The surface that this nanobody covered on TonB, a protein from Pseudomonadota, consisted of a stretch of strand, a neighbouring helix and part of a loop. Small hydrophobic side chains lay between the positive charges of an arginine and two lysines. All structures and binding effects described here were computed, and none was measured.

Target sequence: MQHAFHRALNVAAIAAAMALSQPVFAGNPIKRVDPVYPAEAARAGTTGYVEVEYSVGPDGKVTDVSVVDAKPGRVFVAAAVKAVKQWEFAPGESHGKVKLEFKL

Starting nanobody: QVQLVESGGGLVQVGGSLRLSCVVSGSSIAGNIIGWYRQAPGKRREMVADIITENYTNYAGSVKGRFTISRDNAKKTSYLQMNNVKPEDTGVYYCRLEAKKGYWGQGTQVTVSS

The predicted pose of the binder on its target:
């Protein structure tokens, strides 16, 4: 009886751990930092966007940022990445995707 | 204080390979641009490669397909893998971190012979 109970608990714990390993999508950030508009782009009247995916760690901080799409070229990428790296979310691992628009 | 230290430079034969490393202290490299530049005697310092995220890199046309930039955020290190080197790759290679301001290393000499 006691041995079967211990084995059953171990199996249930493993299954629960595997279910909890799936990422969830982040809601809105609780701290949002706006990207700094690049000065040369602002002077030239250049507009565009950067779309990124990001991972959120257990403490609610952004851990990784990947660029999904950007236009034009690299003009806004650094500004977007630097801003998103400073975002904070509710505690708990999650993932997100955002399109940051740069308009004058 | 932020410091960048390059290593891995030296003598390499034409067509050979060399791996440069840049170790950053006093700052995180995550979320910052880190890049490699080079300067031959009598020439302006030129960009070789930079990396913003692991999937967003940029290369000078003269090195594209031959050089690969990478980063390890946990080790605060950037790498420049130089393959199929040519005489024109000779120069001092500098690492740069774009954080609150641009920080430079002291450079490592690469000399391509024969």
């Amino acid at each position: 009886m006691q041995h079967a109970f211990h084995r059953a608990l171990n199996v249930a714990a493993i299954a629960a751990a595997m279910a909890l390993s799936q990422p969830v999508f982040a809601g809105n950030p609780i701290k949002r930092v706006d990207p700094v508009y690049p000065a040369e782009a602002a002077r030239a009247g250049t507009t565009g966007y950067v779309e990124v995916e990001y991972s959120v760690g257990p403490d609610g901080k952004v851990t990784d940022v990947s660029v999904v799409d950007a236009k034009p070229g690299r003009v806004f990428v650094a500004a977007a990445v630097k801003a998103v790296k400073q975002w904070e979310f509710a505690p708990g691992e999650s993932h997100g995707k955002v399109k940051l628009e740069f308009k004058l | 204080q932020v410091q960048l230290v390059e290593s891995g430079g030296g003598l390499v034969q034409v067509g050979g390979s060399l791996r440069l490393s840049c170790v950053v202290s006093g700052s995180s490299i995550a979320g910052n641009i880190i890049g490699w530049y080079r300067q031959a005697p009598g020439k302006r310092r030129e960009m070789v490669a930079d990396i913003i995220t692991e999937n967003y890199t940029n290369y000078a046309g003269s090195v594209k397909g031959r050089f690969t930039i990478s980063r390890d955020n946990a080790k605060k290190t950037s790498y420049l893998q130089m393959n199929n080197v040519k005489p024109e790759d000779t120069g001092v290679y500098y690492c740069r971190l774009e954080a609150k301001k641009g920080y430079w290393g002291q450079g490592t000499q690469v000399t391509v012979s024969s």

Residues are numbered sequentially along each chain, not by an antibody scheme. On the target, the strand ran from Thr63 to Val67, the loop carried Arg74, and the helix presented Val77, Ala78, Val81, Lys82 and Lys85.

The starting binder relied mainly on its CDR2 loop. Its Ile52 and Thr53 covered hydrophobic target side chains, Asn55 hydrogen-bonded to the strand, Tyr56 lay between strand and loop, and Asp50 formed a salt bridge with the target's Arg74. Each candidate was built from the best design so far, called the baseline, and compared with it.

The first candidate had asparagine in place of Gly31 in CDR1, and phenylalanine in place of Tyr56 and glycine in place of Asn58 in CDR2. The modelled interaction became much stronger, and this design became the baseline. Gly31 had only grazed the target's Lys82 and Lys85, whereas Asn31 made a backbone hydrogen bond to Lys85. Phe56 gave up the tyrosine's hydrogen bond to the backbone of target Gly73 but still rested against Val67, Arg74 and Val77, suggesting that the ring mattered more than the hydroxyl. Position 58 remained marginal. In CDR3, the unedited Glu98 gained a salt bridge with target Lys82. No single edit could be credited.

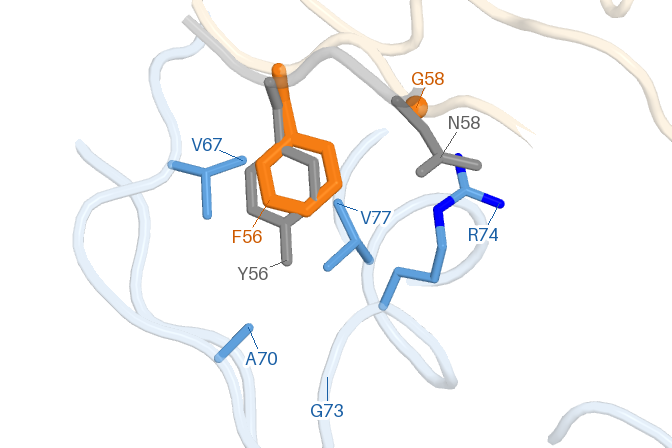
Phenylalanine in place of Tyr56 and glycine in place of Asn58 near target Val67, Gly73, Arg74 and Val77, with old side chains gray, new ones orange and target residues blue. The close-ups each come from a single predicted structure, whose polar contacts are dashed; the text follows the consensus of the predictions, so the two can differ.

Next came phenylalanine in place of Asn31 and leucine in place of Phe56. These greatly weakened the modelled interaction. The binder could no longer be placed reliably on the target, so here, as in any such case, only the old contacts could guide an explanation. Leucine is hydrophobic but lacks the flat face that had met the target's Val67, Arg74 and Val77, and a ring at 31 may have crowded the approach to Lys85.

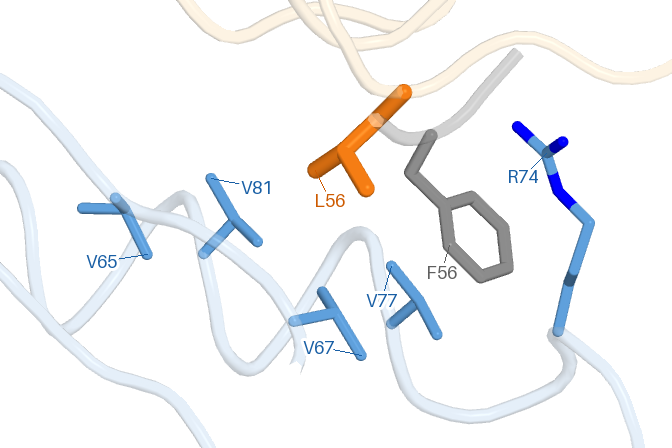
Leucine in place of Phe56, with target Val67, Arg74, Val77 and Val81.

With phenylalanine in place of Ile52, isoleucine in place of Asn55 and valine in place of Phe56, the modelled interaction was far weaker. No dependable pose emerged. Ile52 had fitted against Val77, Ala78 and Val81 on the target helix, where a ring might have been too bulky. Isoleucine also lacks the amide with which Asn55 could bond to the strand, and valine offers much less surface than phenylalanine.

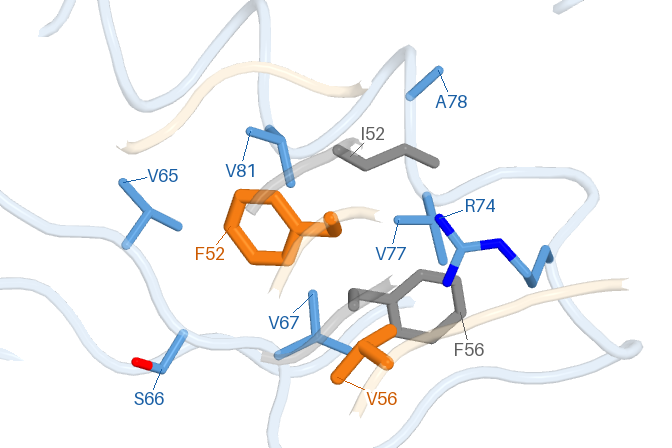
Phenylalanine in place of Ile52 and valine in place of Phe56, with target Val67, Arg74, Val77, Ala78 and Val81.

Glycine in place of Asn31 and alanine in place of Asn32 gave a weaker modelled interaction. The backbone hydrogen bond to target Lys85 survived, so it did not require an asparagine side chain. Asn32 had brushed that lysine, while Ala32 made no lasting contact. Trimming both polar side chains may have loosened CDR1, although the contacts changed too little to settle the cause.

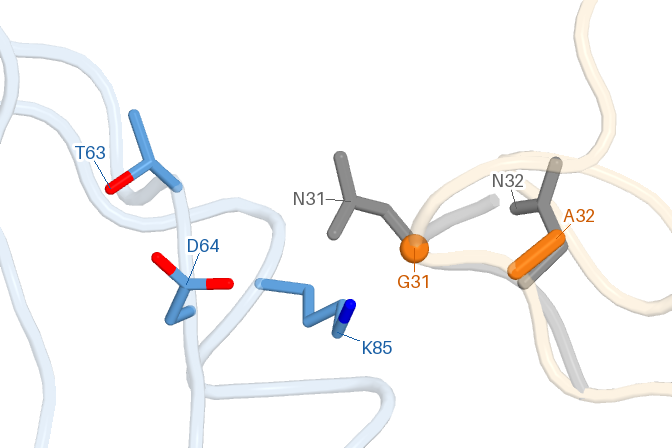
Glycine in place of Asn31 and alanine in place of Asn32, with target Thr63, Asp64 and Lys85.

The fifth candidate combined glycine in place of Asn31, tyrosine in place of Phe56, aspartate in place of Gly58 and proline in place of Gly102. Its modelled interaction was much weaker, and its placement uncertain. Gly31 and Tyr56 had both been present in the starting complex, so the reversions alone seemed an incomplete explanation. Asp58 added a charge near the existing salt bridge, and proline may have distorted CDR3, even though Gly102 had no steady contact with the target.

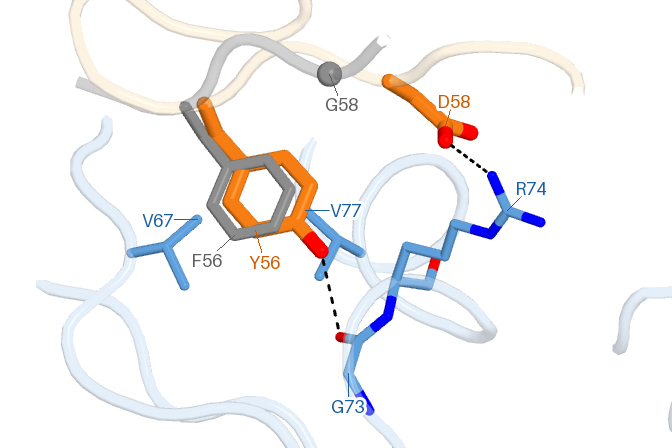
Tyrosine in place of Phe56 and aspartate in place of Gly58, with target Val67, Gly73, Arg74 and Val77.

When glycine in place of Asn31 was paired with glycine in place of Glu98, the modelled interaction weakened sharply. Gly31 had allowed a defined pose before, and this candidate had none, which cast suspicion on position 98. Removing that carboxylate left no way to form its salt bridge with target Lys82.

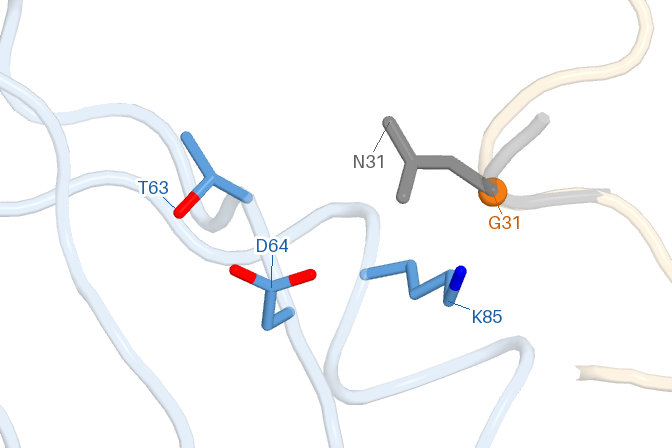
Glycine in place of Asn31, overlaid on the baseline pose, with target Thr63, Asp64 and Lys85.

Another candidate carried histidine in place of Asn32, asparagine in place of Asp50, isoleucine in place of Phe56 and threonine in place of Glu98. A large weakening of the modelled interaction followed, leaving no trustworthy pose. The acids that had paired with the target's Arg74 and Lys82 were both gone, as was the ring at 56. Asparagine resembles aspartate in shape, but it cannot balance an arginine's charge.

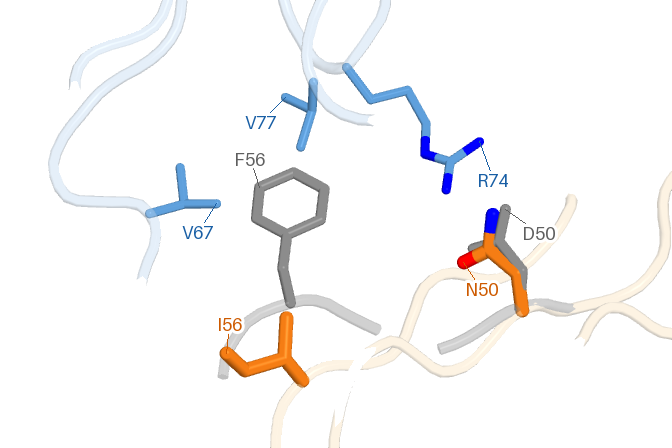
Isoleucine in place of Phe56 and asparagine in place of Asp50, overlaid on the baseline pose, with target Val67, Arg74 and Val77.

Tyrosine in place of Asn31, together with glutamine in place of Ala99 in CDR3, made the modelled interaction far weaker. The binder's position became uncertain. Ala99 had been only lightly in touch with target Lys82, whereas Asn31 had bonded to Lys85 through the backbone. As with phenylalanine earlier, a ring at 31 may have hindered that close approach.

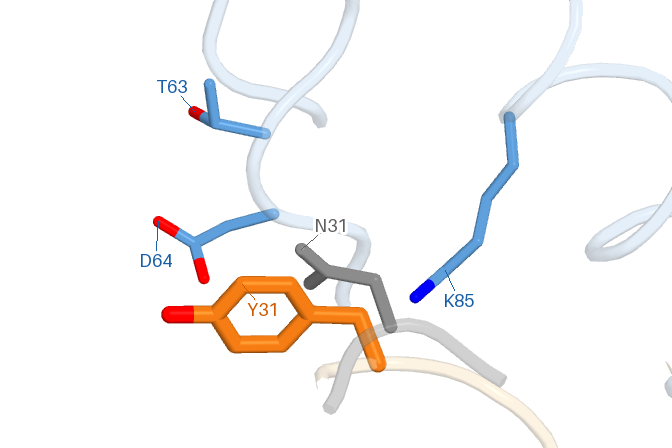
Tyrosine in place of Asn31, overlaid on the baseline pose, with target Thr63, Asp64 and Lys85.

The ninth candidate had lysine in place of Asn55 and leucine in place of Phe56. Here the modelled interaction lost much of its strength, and no reliable complex was predicted. Asn55 had lain against target Ser66 and bonded to the backbone of Val67. A long, flexible lysine was probably a poor substitute for that short amide, and it brought positive charge to an already basic site. Leucine again removed the neighbouring ring.

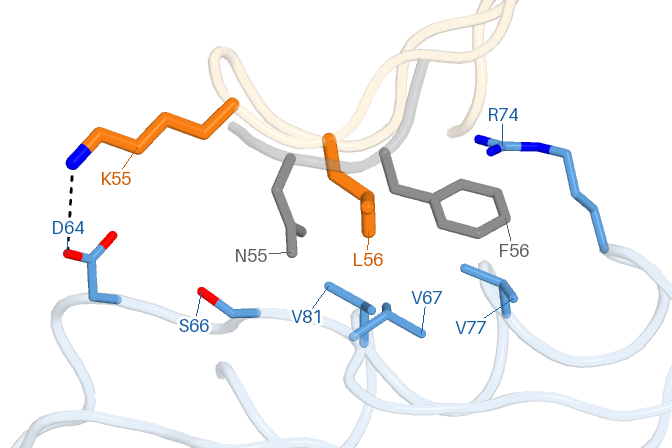
Leucine in place of Phe56 and lysine in place of Asn55, with target Ser66, Val67, Arg74 and Val77.

Tryptophan in place of Asn32, leucine in place of Thr53, glutamine in place of Gly58 and tyrosine in place of Ala99 were then tried together. The modelled interaction came out far weaker, without a settled pose. Every edit added bulk. Thr53 had nestled against the target's Val65 and Val81, between strand and helix, where room may have been limited. The other positions had been peripheral, but large side chains there could also have interfered.

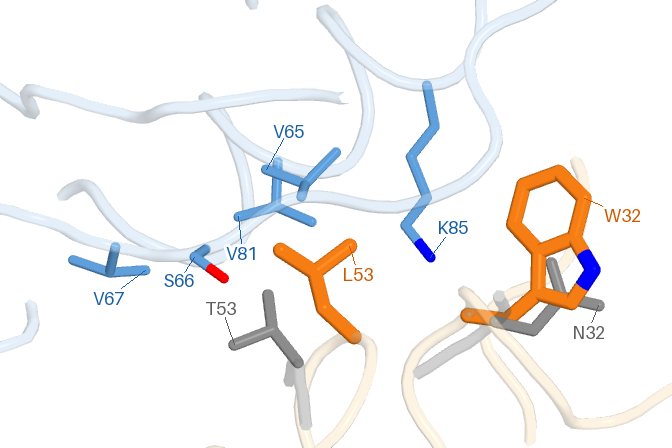
Leucine in place of Thr53 and tryptophan in place of Asn32, overlaid on the baseline pose, with target Val65, Val81 and Lys85.

With threonine in place of Asn31, leucine in place of Asp50 and valine in place of Ile52, the modelled interaction weakened greatly. The pose was unresolved. Leucine could not replace the salt bridge to target Arg74, and valine, one carbon smaller than isoleucine, may have covered Val77, Ala78 and Val81 less completely.

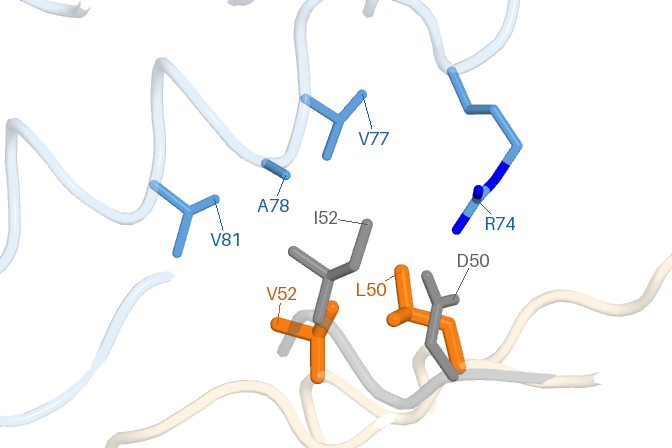
Valine in place of Ile52 and leucine in place of Asp50, overlaid on the baseline pose, with target Arg74, Val77, Ala78 and Val81.

The twelfth candidate, with tyrosine in place of Asn32 and tryptophan in place of Asp50, showed a much weaker modelled interaction. Aromatic rings can associate with arginine and lysine, but no convincing arrangement appeared beside the target's Arg74 or Lys85. Exchanging a compact salt-bridge partner for a bulky indole was a plausible cause.

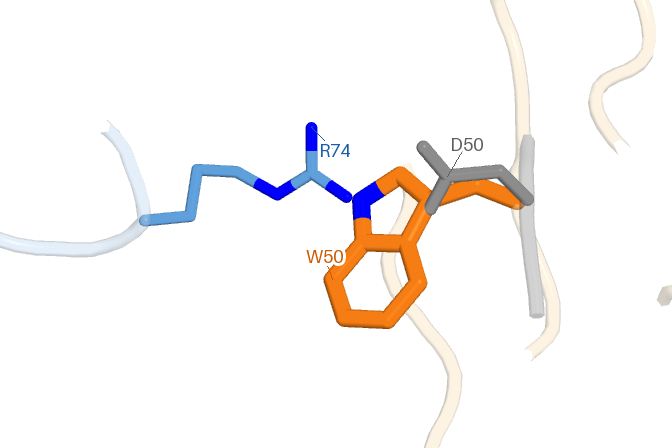
Tryptophan in place of Asp50, overlaid on the baseline pose, with target Arg74.

Methionine in place of Ile33, glutamine in place of Asp50 and glutamine in place of Gly58 left the modelled interaction far weaker. The binder again lacked a clear position. Ile33, in CDR1, had leaned on target Ala78, and methionine may have fitted differently. Gln50 kept the ability to hydrogen-bond but lost the charge that had matched Arg74.

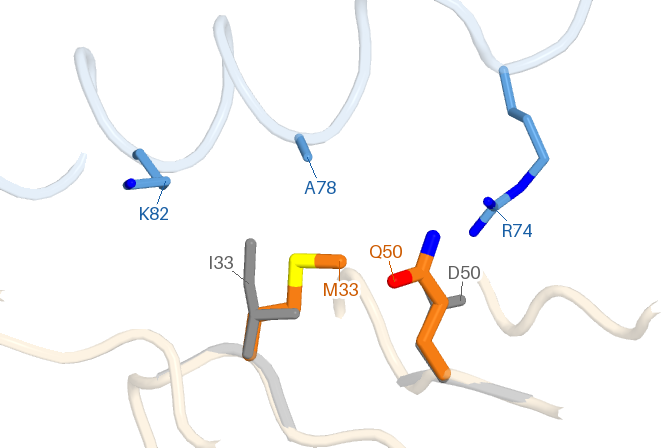
Methionine in place of Ile33 and glutamine in place of Asp50, overlaid on the baseline pose, with target Arg74, Ala78 and Lys82.

The next candidate had threonine in place of Ser28, histidine in place of Ile33, aspartate in place of Glu54 and leucine in place of Ala99. The modelled interaction grew stronger, and all these edits passed into the baseline. Their own contacts did not explain the gain: positions 28 and 54 still had no steady partner, His33 touched target Ala78 less than isoleucine had, and Leu99 only skimmed Lys82.

The new bonds came from unedited binder residues. Asn31 hydrogen-bonded to the backbone of target Thr63, Asn32 hydrogen-bonded to Lys85, and Lys100 made a backbone hydrogen bond to Lys82. The edits may have helped indirectly, by shifting how CDR1 and CDR3 sat.

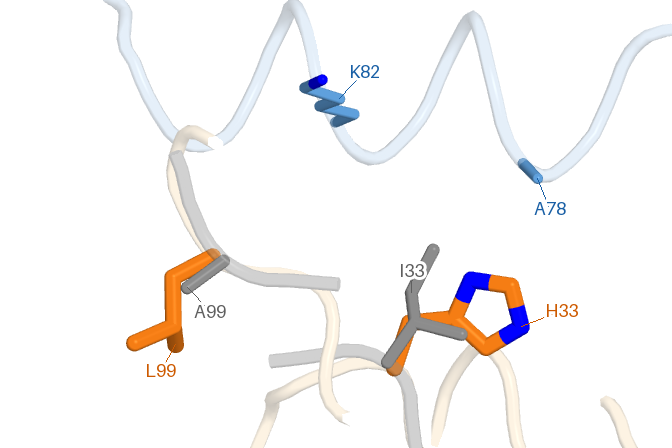
Histidine in place of Ile33 and leucine in place of Ala99, with target Ala78 and Lys82.

Valine in place of His33, glutamate in place of Asp50 and valine in place of Asn55 made the modelled interaction much weaker. No pose could be trusted. In this baseline Asn55 hydrogen-bonded to target Ser66 as well as to the Val67 backbone, which a valine side chain cannot do. Glu50 retained the negative charge with a longer reach, but the accompanying edits obscured whether that was tolerated.

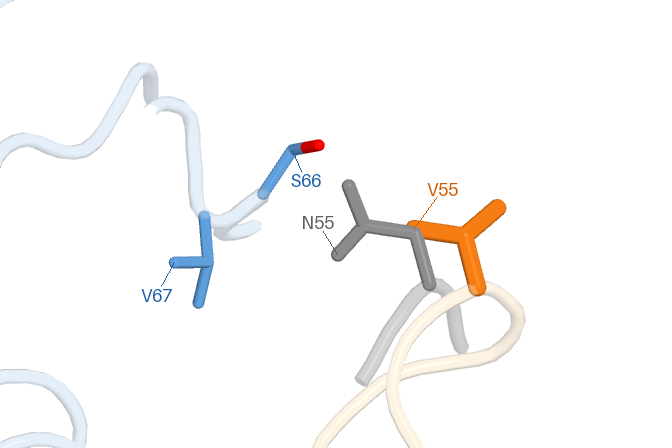
Valine in place of Asn55, overlaid on the baseline pose, with target Ser66 and Val67.

Glutamine in place of Asn32 and alanine in place of Gly102 strengthened the modelled interaction, and this candidate took over as the baseline. Gln32 kept the hydrogen bond to target Lys85, and its longer side chain perhaps reached the lysine more comfortably. Ala102, like glycine, had no lasting target contact, though it might have steadied CDR3. The unchanged contacts could not show which edit helped.

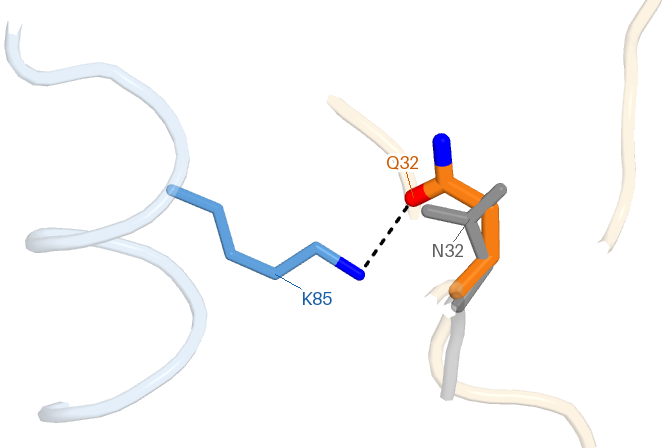
Glutamine in place of Asn32, with target Lys85.

The seventeenth candidate carried lysine in place of Asn31, isoleucine in place of Thr53 and serine in place of Lys101. The modelled interaction fell far below the baseline's strength, with no secure placement. Lys31 removed the amide near the target's Thr63 backbone and put a positive charge close to Lys85. Isoleucine, like leucine before it, may have been too large beside Val65 and Val81. Lys101 had no steady contact to lose.

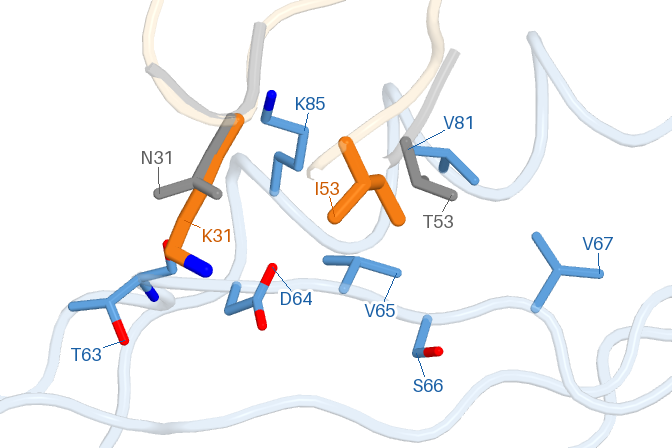
Isoleucine in place of Thr53 and lysine in place of Asn31, overlaid on the baseline pose, with target Thr63, Val65, Val81 and Lys85.

With alanine in place of Asp50, methionine in place of Phe56, lysine in place of Gly58 and valine in place of Leu99, the result was a far weaker modelled interaction. The complex was poorly defined. Target Arg74 lost both its acidic partner and the adjacent ring, while Lys58 introduced a like charge nearby. Together these changes probably made the arginine hard to accommodate.

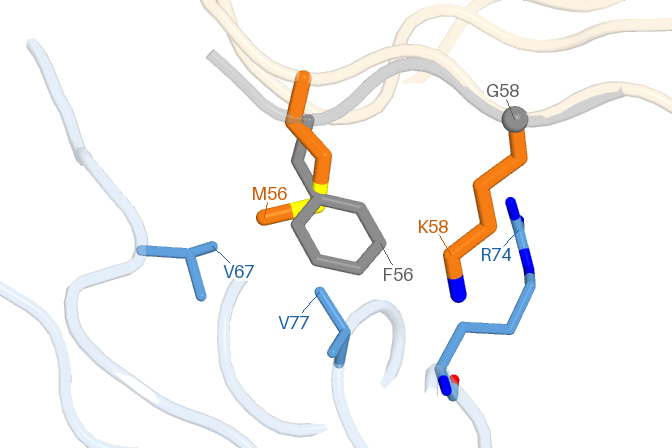
Methionine in place of Phe56 and lysine in place of Gly58, overlaid on the baseline pose, with target Val67, Arg74 and Val77.

Aspartate in place of Asn31, phenylalanine in place of Asn55, leucine in place of Phe56 and proline in place of Glu98 weakened the modelled interaction severely. No credible pose remained. Unlike asparagine, aspartate cannot donate a side-chain hydrogen bond to a backbone carbonyl, which may have mattered at target Thr63. The other edits removed the amide facing Ser66 and Val67, the ring beside Val77 and the acid that had lain along Lys82.

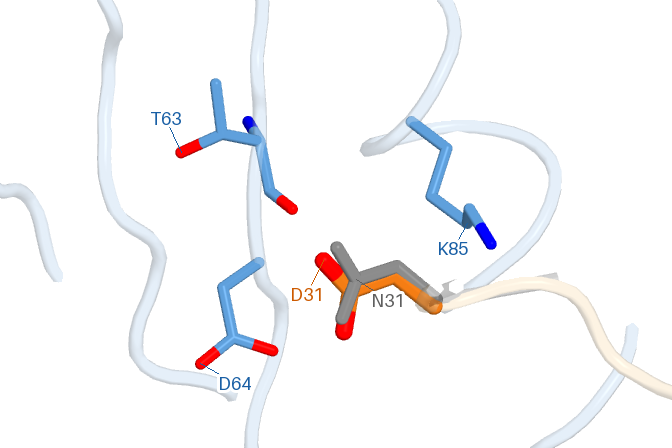
Aspartate in place of Asn31, overlaid on the baseline pose, with target Thr63, Asp64 and Lys85.

The best design overall was the sixteenth candidate, whose modelled interaction was far stronger than the starting nanobody's and whose interface was predicted with confidence. It differed from the start in having Thr28, Asn31, Gln32, His33, Asp54, Phe56, Gly58, Leu99 and Ala102.

Final nanobody: QVQLVESGGGLVQVGGSLRLSCVVSGSTIANQHIGWYRQAPGKRREMVADIITDNFTGYAGSVKGRFTISRDNAKKTSYLQMNNVKPEDTGVYYCRLELKKAYWGQGTQVTVSS

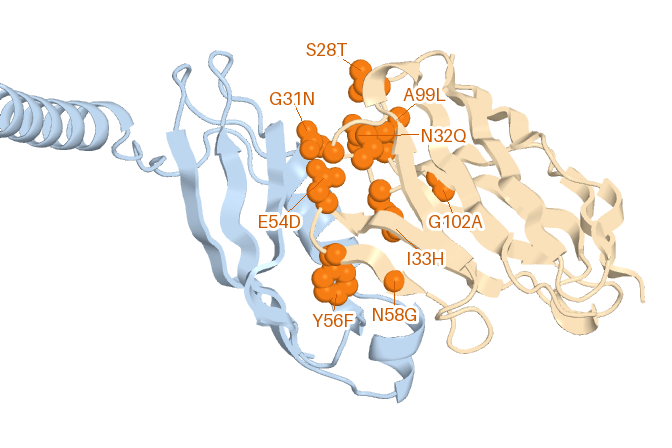
The whole final complex, with the target pale blue, the binder pale orange and the side chains that differ from the start as orange spheres.

Because edits always came in groups, the preferences at individual positions remained inferences. At the centre, the predictions favored a closely fitting CDR2: Ile52 against the target's Val77, Ala78 and Val81, a compact Thr53 against Val65 and Val81, and the ring of Phe56 against Val67, Arg74 and Val77.

Around that core, they favored acids at binder positions 50 and 98, with aspartate facing target Arg74 and glutamate facing Lys82. They also favored amides: Asn55 for the target's Ser66 and Val67 backbone, Asn31 for the Thr63 backbone, and Gln32 for Lys85. Backbone hydrogen bonds from binder positions 31 and 100 to the target's helix lysines completed the interface.

The predictions disfavored designs that removed either acid, replaced the ring at 56 or the amide at 55, resized 52, enlarged 53, or brought rings into 31 and 32 or lysines into 31, 55 and 58. They left the most room for change at the rim of the interface, provided that the hydrophobic core and its salt bridges stayed intact.